# An antibody Fv against Alba, change by change

The starting design was an antibody Fv seated against a largely helical face of the DNA/RNA-binding protein Alba. All structures and binding outcomes described here were computed, and none should be taken as an experimental measurement.

Target sequence: MAAKQKGKGSEEKSSSTENMVFVGKKPTMSYVLACVMQLSQGANEVRVVARGRAISKAVDVVEIVRQRFMPDSVKLGEIKIGTEIIGSGDDQRNVSTIEIELKKV

Starting design: VH: QVQLVQSGAEVKKPGASVKVSCKAFGYTFTDSFIHWVRQAPGQGLEWVGWIYIADAITNYAQKFQGRVTMTRDTSISTAYMELSRLRSDDTAVYYCARSTVDMLHLDIWGQGTMVTVSS VL: DIQMTQSPSSVSASVGDRVTIACRASESVKTSLNWYQQRPGKAPQLLIYAASNLESGVPSRFSGSGSGTDFTLTINSLQPEDFATYYCQQFSVVVNTFGGGTKLEIK

Here is the predicted structure of the unmutated complex.
């Protein structure tokens, strides 16, 4: 039984990103490929994460994976929404966030 | 109007590397995958891998993992396949072919590049 | 890995004949199967995508059928330009496999 490594991943979200896909400005297909390849190559789940304007795109990514590329082998898991504060000083603002879980059947 | 044009024939010795180019015309290069498919003389088609042009994500057939590198230069609409540590059974015509993000079939093919590996 | 088996490996036929070429997958690929034609000395060309859809510009004498593991390409009323090698291809994002090909020769 491999021992769980402690410390690094818990402080930084990015250090545990092996199962996460952060949706940004790349084409929708780039994020679809990231999901499909991780799920096809051993991951039991992937989390699709987005903020603000990218939220609609994150839903598109999830639905393309589920409906077109992995229709019999992947299901929706938990969906979380929230708010994040971004920027600093007088330039702080709230943005909406989403995290969508895709799970292998 | 839509076409893929490949670099010319190559003759190489065992142990060398070869880099084949594939220039795209008449469509939005970044909206596509470029696949590489090879065909040894008198033999069938063998898939080597693909590159998604927009961000250079690659996927290689297991047989070629560790010897093949696929890249692209979007400023000149050109994809590349480099195969290293060549051996005589790498002698083949190497084709590039396009698929789109909406459909994963190979609708446009280059003319092929003969790579001959001989001592 | 998915294995693709084409049969026959070659067939002789005359202009005007009907020819049927088979492709079998080692496990279900649903309808994720394409057919290509390769004329001697030429690059392959797409004929049929997703088992049964004719690519634009392909003559209606070509048809594809099947799903799961068993697929068929049919050519009705062969023409001189149809003498070529035909390949099936299973496709997915991760795995792409061609069949061994079927050479169609003039009798």
């Amino acid at each position: 039984m491999a021992a769980k490594q402690k410390g690094k991943g818990s402080e930084e979200k990015s250090s545990s990103t092996e199962n996460m896909v952060f949706v940004g400005k790349k084409p929708t297909m780039s994020y679809v490929l990231a999901c499909v390849m991780q799920l096809s190559q051993g991951a039991n789940e992937v989390r699709v994460v987005a903020r603000g304007r990218a939220i609609s795109k994150a839903v598109d990514v999830v639905e393309i994976v589920r409906q077109r590329f992995m229709p019999d082998s992947v299901k929706l898991g938990e969906i979380k929404i929230g708010t994040e504060i971004i920027g600093s000083g007088d330039d702080q603002r709230n943005v909406s966030t989403i995290e969508i879980e895709l799970k292998k059947v | 109007q839509v076409q893929l044009v490949q670099s010319g024939a190559e003759v190489k010795k065992p142990g060398a590397s070869v880099k084949v180019s594939c220039k795209a015309f008449g469509y939005t290069f970044t909206d596509s995958f470029i696949h590489w498919v090879r065909q040894a003389p008198g033999q069938g088609l063998e898939w080597v891998g693909w590159i998604y042009i927009a961000d250079a994500i690659t996927n290689y057939a297991q047989k070629f993992q560790g010897r093949v590198t696929m890249t692209r230069d979007t400023s000149i609409s050109t994809a590349y396949m480099e195969l290293s540590r060549l051996r005589s059974d790498d002698t083949a015509v190497y084709y590039c072919a396009r698929s789109t993000v909406d459909m994963l079939h190979l609708d446009i093919w280059g003319q092929g590049t003969m790579v001959t590996v001989s001592s | 890995d998915i294995q693709m088996t084409q049969s026959p490996s070659s067939v002789s036929a005359s202009v005007g004949d009907r020819v049927t070429i088979a492709c079998r997958a080692s496990e279900s690929v649903k309808t994720s199967l394409n057919w290509y034609q390769q004329r001697p000395g030429k690059a392959p060309q797409l004929l049929i995508y997703a088992a049964s859809n004719l690519e634009s510009g392909v003559p209606s004498r070509f048809s594809g059928s099947g799903s799961g593991t068993d697929f068929t390409l049919t050519i009705n009323s062969l023409q001189p330009e149809d003498f070529a090698t035909y390949y099936c291809q299973q496709f997915s994002v991760v795995v792409n496999t061609f069949g061994g090909g079927t050479k169609l020769e003039i009798k």

Binder residues carry HC or LC for the heavy or light chain, and unprefixed residues belong to Alba. Numbering is sequential along each chain and follows no antibody scheme.

The middle of the interface was hydrophobic. Alba's L33 was surrounded by HC F33, HC W50, HC Y52, HC I57 and LC V93. Nearby, M29 met HC Y52 and HC V101, while M37 met HC W50 and HC N59. LC V93 also reached V36 and F69, HC L104 leaned on F69, and LC V94 rested on S40. The polar links were a hydrogen bond from HC D55 to S30, a backbone hydrogen bond between HC D102 and R68, and a salt bridge from LC K30 to D72.

## Step 1: HC M103D

HC M103D, in CDR-H3, left predicted binding about where it was. The methionine had only grazed R68, and the aspartate found no lasting partner despite that nearby positive charge. With little apparently lost or gained, the start remained the working design.

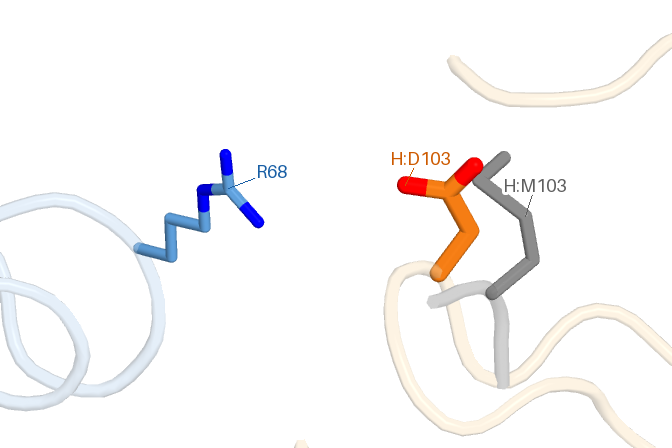
HC M103D beside Alba's R68, with the old side chain in gray, the new one in orange and the target in blue. Only one of the repeated predictions is pictured each time, with dashes for its possible hydrogen bonds; the description keeps to bonds found in a majority of the models.

## Step 2: HC D102S + LC V94Q

The pair HC D102S + LC V94Q was strongly disfavored by the calculation and was dropped. HC D102 had made a backbone hydrogen bond with R68, and LC V94 had sat against S40, but the variant could not be placed reliably on Alba. Losing an acid near the arginine or crowding in a longer polar side chain might have been responsible; the two could not be separated.

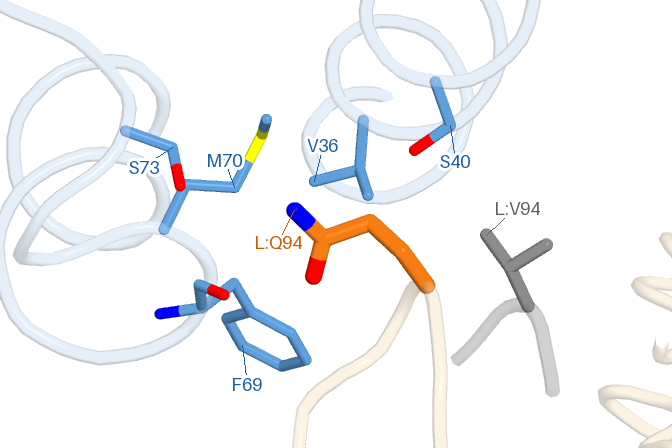
LC V94Q with Alba's V36, S40, F69, M70 and S73.

## Step 3: HC L104D

With HC L104D, the Fv was predicted to bind better. The leucine had lain against F69, whereas the aspartate formed a salt bridge with R68. This part of CDR-H3 seemed to suit a polar residue more than a greasy one, plausibly because it bordered a charged group. The variant became the working design.

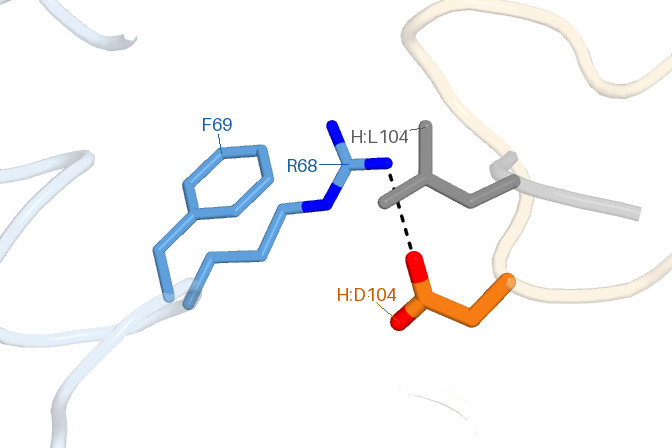
HC L104D next to Alba's R68 and F69.

## Step 4: HC V101I

HC V101I made no appreciable difference in silico. The valine in CDR-H3 had touched M29 and shared a backbone hydrogen bond with R68, while the larger isoleucine only skimmed M29 and F69. HC D102 meanwhile gained a salt bridge to R68, which may have offset the looser fit. The valine was retained.

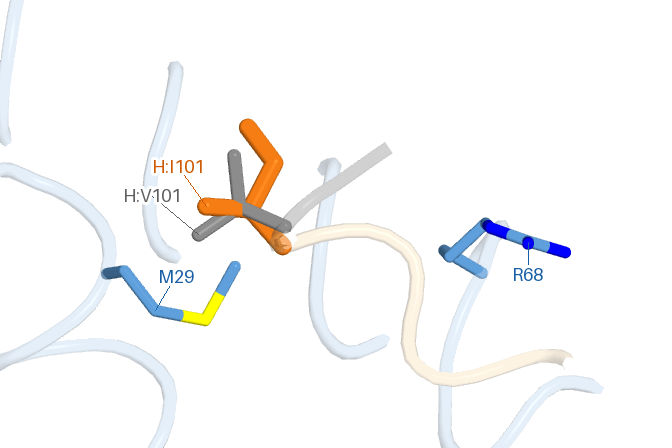
HC V101I with Alba's M29 and R68.

## Step 5: HC W50V

HC W50V was predicted to destabilize the complex severely. The tryptophan in CDR-H2 had covered L33 and M37, and valine scarcely reached M37. The neighbors shifted too: HC F33 and HC Y52 came off M29, and HC I57 moved from L33 to M37.

A new salt bridge from HC D102 to R68 and new packing of LC V94 against V36 did not compensate. The broad indole probably both buried the hydrophobic helix face and held the surrounding rings in register. It stayed in the working design.

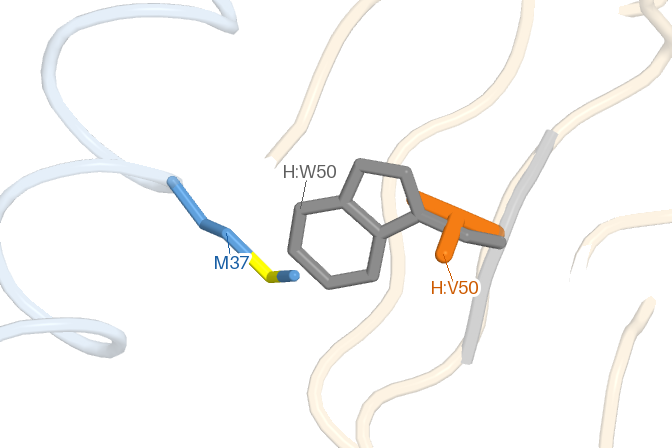
HC W50V near Alba's M37, with the old binder superimposed on the new pose.

## Step 6: HC Y52F

The calculation was essentially indifferent to HC Y52F. Phenylalanine lay against M29 and L33 as the tyrosine had, although HC F33 lost its contact with M29. That suggested the ring did the useful work at this CDR-H2 position and the hydroxyl added little. The change was not carried forward.

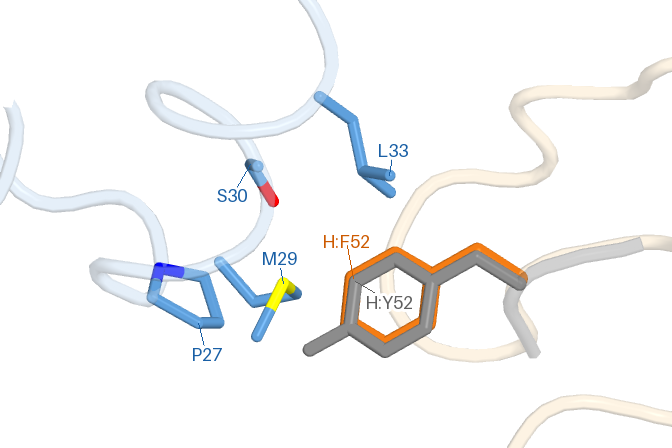
HC Y52F among Alba's P27, M29, S30 and L33.

## Step 7: HC D104S

HC D104S performed about as well as the working design in silico. Serine gave up the salt bridge to R68 and made no steady contact of its own, and HC V101 lost its hold on M29 and R68. In exchange, HC M103 settled against F69 and LC K30 against D72.

The salt bridge therefore looked replaceable. The gain in step 3 may have owed as much to removing leucine as to adding charge, or the new packing may have made up the loss. The aspartate was kept.

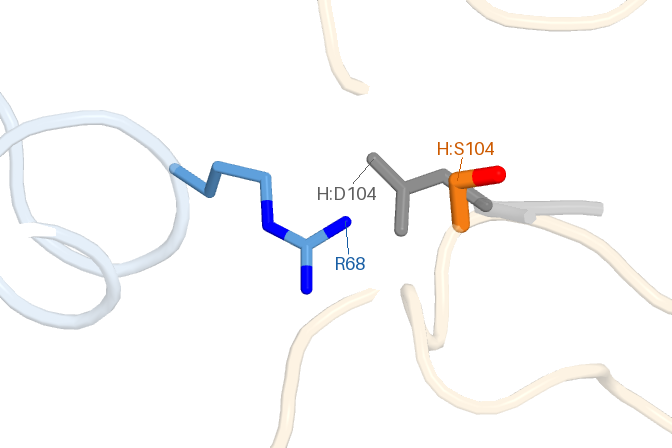
HC D104S beside Alba's R68.

## Step 8: HC Y52A + HC D102G

The predicted effect of HC Y52A + HC D102G was strongly negative. HC Y52 had covered M29 and L33, while HC D102 only brushed R68 in the working design; after the changes, no dependable binding pose emerged. Removing the ring was a plausible cause, but glycine could also have made CDR-H3 too flexible. Neither change was adopted.

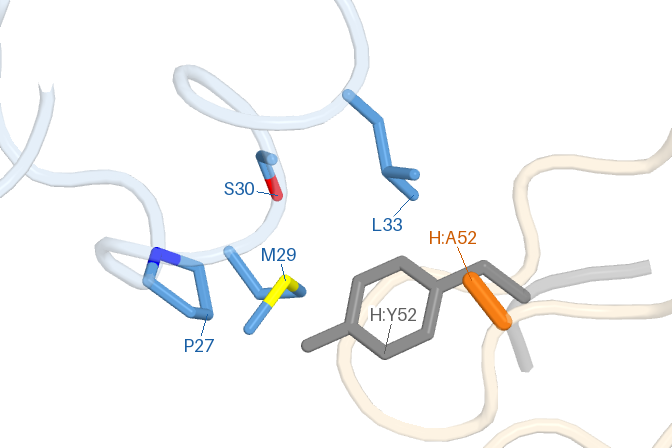
HC Y52A with Alba's P27, M29, S30 and L33.

## Step 9: LC V93Q

LC V93Q underperformed in silico and was set aside. The valine in CDR-L3 had fitted against V36 and F69. Glutamine made only glancing contact with F69 and S73, and neighboring LC V94 came away from S40. A long side chain ending in an amide was probably a poor match for this nonpolar patch.

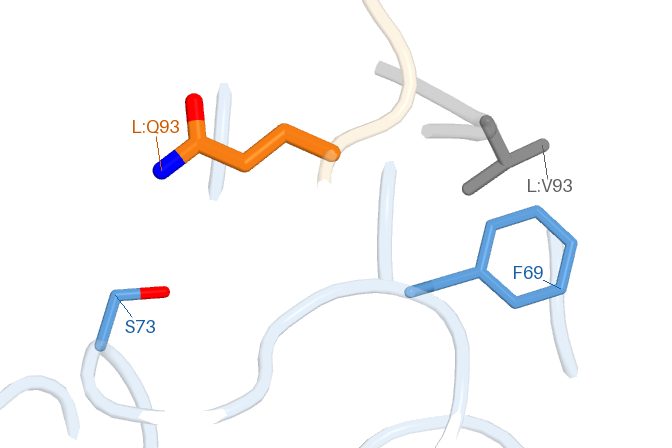
LC V93Q near Alba's F69 and S73, with the old binder overlaid on the new pose.

## Step 10: HC V101E

HC V101E had a roughly neutral predicted effect. Glutamate still lay against M29, presumably through its methylene groups, but the backbone hydrogen bond with R68 disappeared, as did the salt bridge from HC D104. The contacts did not explain why those losses cost so little, though they echoed the tolerance seen in step 7. The working design kept its valine.

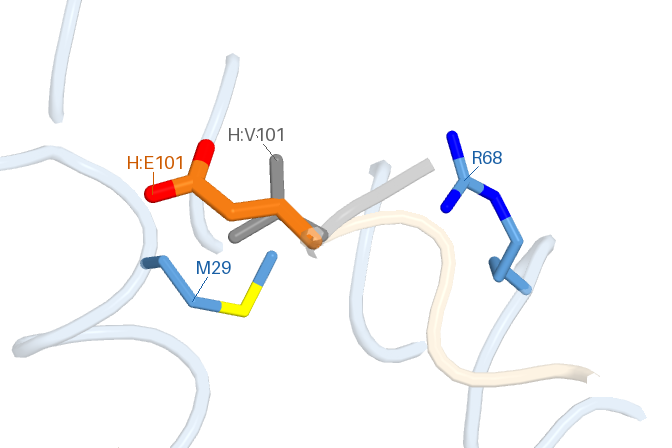
HC V101E alongside Alba's M29 and R68.

## Step 11: LC V93F

The LC V93F variant was predicted to bind worse and was not kept. Phenylalanine held on to F69 but contacted R68 in place of V36, and HC F33 lost M29. Hydrophobic character alone was evidently not enough. Since both glutamine and phenylalanine had lost V36, the likeliest reading was that this site suited valine's compact shape.

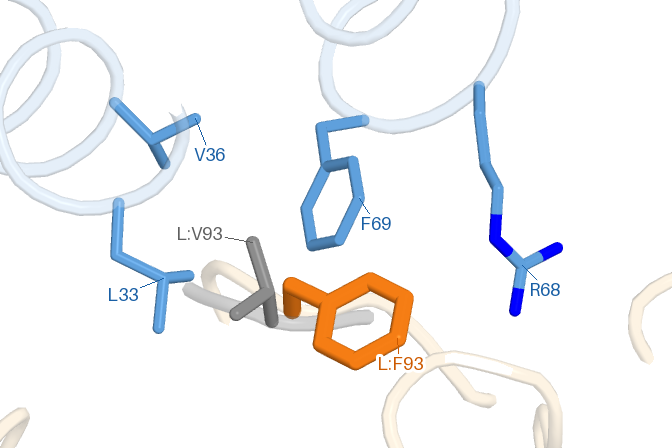
LC V93F with Alba's L33, V36, R68 and F69.

## Step 12: HC Y52D + LC V94T

HC Y52D + LC V94T underperformed by a wide margin in silico and was discarded. No trustworthy pose replaced the one in which HC Y52 had met M29 and L33 and LC V94 had met S40. Threonine is close to valine in shape, whereas burying a carboxylate against hydrophobic residues is costly, so suspicion fell mainly on the aspartate. Neither change was tested alone, however.

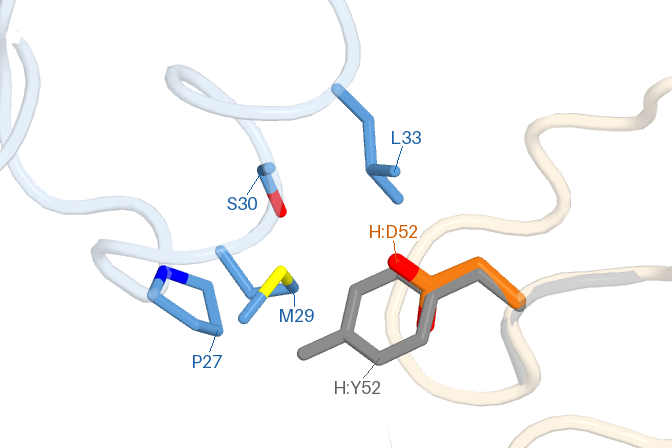
HC Y52D with Alba's P27, M29, S30 and L33, the variant superimposed on the earlier design's pose.

## Step 13: LC K30R

LC K30R was favored by the calculation. The lysine in CDR-L1 had formed a salt bridge with D72, in a loop of Alba. Arginine preserved that bridge and also lay against P71 and D72. Its longer reach and flat guanidinium group likely let it cover more of the loop while keeping the charge pairing. The change joined HC L104D in the working design.

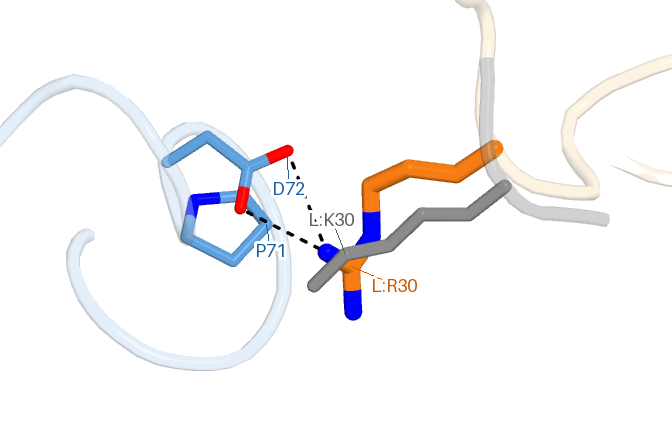
LC K30R beside Alba's P71 and D72.

## Step 14: HC S99Q + HC M103E

Together, HC S99Q + HC M103E were predicted to stabilize the complex, and both entered the working design. HC S99 had made no steady contact, and the glutamine just reached R68. HC E103 kept the backbone hydrogen bond with R68 that the methionine had been making by this stage. Elsewhere, HC V101 lost its packing with M29, and LC V93 its packing with L33.

These contacts did not readily account for the gain. Extra negative charge near R68 might have helped, but aspartate at the same position had been neutral in the starting design, and neither CDR-H3 change could be credited separately.

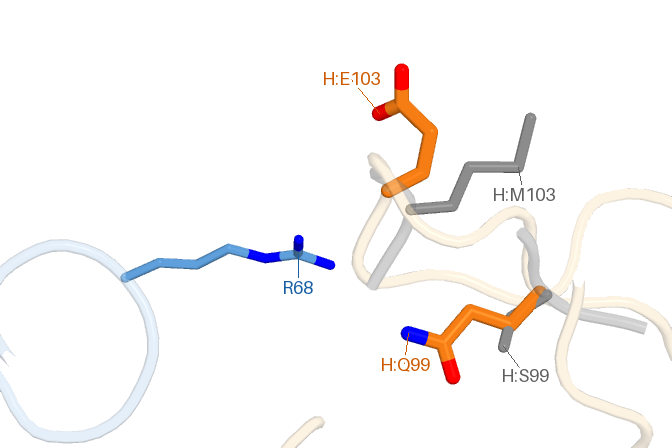
HC S99Q + HC M103E with Alba's R68.

## Step 15: HC F33P

With HC F33P, the design was predicted to bind far worse. The phenylalanine in CDR-H1 had lain across M29 and L33, and the proline variant yielded no credible pose. Proline removed the aromatic surface and also constrains a backbone, so lost packing, a distorted loop or both could have been at fault. The phenylalanine stayed.

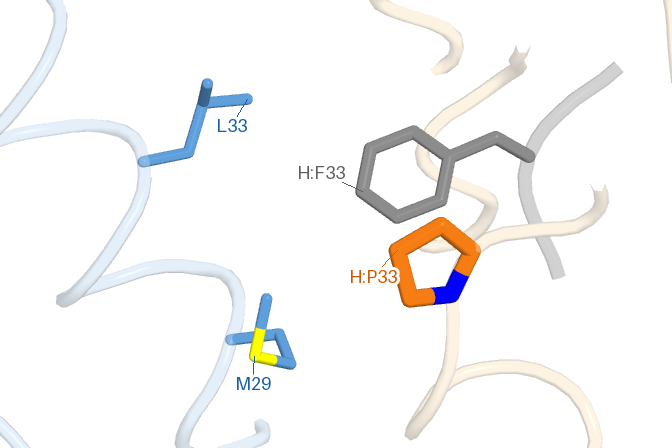
HC F33P near Alba's M29 and L33.

## The final design

The best design overall came from step 14 and carried HC S99Q + HC M103E + HC L104D + LC K30R. It was predicted to bind far better than the start, and its interface was modelled with confidence.

Final design: VH: QVQLVQSGAEVKKPGASVKVSCKAFGYTFTDSFIHWVRQAPGQGLEWVGWIYIADAITNYAQKFQGRVTMTRDTSISTAYMELSRLRSDDTAVYYCARQTVDEDHLDIWGQGTMVTVSS VL: DIQMTQSPSSVSASVGDRVTIACRASESVRTSLNWYQQRPGKAPQLLIYAASNLESGVPSRFSGSGSGTDFTLTINSLQPEDFATYYCQQFSVVVNTFGGGTKLEIK

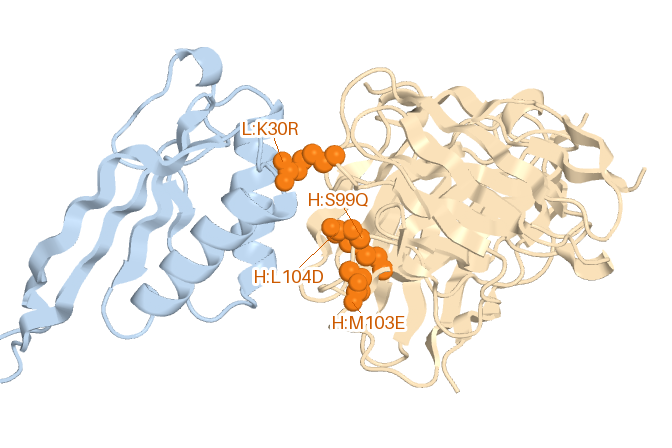
The whole final complex, with Alba in pale blue, the Fv in pale orange and the side chains that differ from the start as orange spheres.

## What Alba wants from a binder

The predictions favored aromatic cover for the helical patch of M29, L33 and M37, supplied by HC F33, HC W50 and HC Y52, where phenylalanine served about as well as tyrosine. Against V36 and F69 they preferred the small, nonpolar LC V93, and at the P71 and D72 loop they preferred LC R30 to lysine. Around R68 they favored a polar, acidic CDR-H3, with aspartate or serine at HC 104 and the pairing of HC Q99 with HC E103, while HC 101 tolerated valine, isoleucine or glutamate.

The changes to avoid, by these calculations, were shrinking HC W50, putting proline at HC 33 and enlarging LC V93. Every variant that removed the ring at HC 52 or replaced HC D102 or LC V94 also fared much worse, although those changes came only in pairs and their individual costs remained unknown.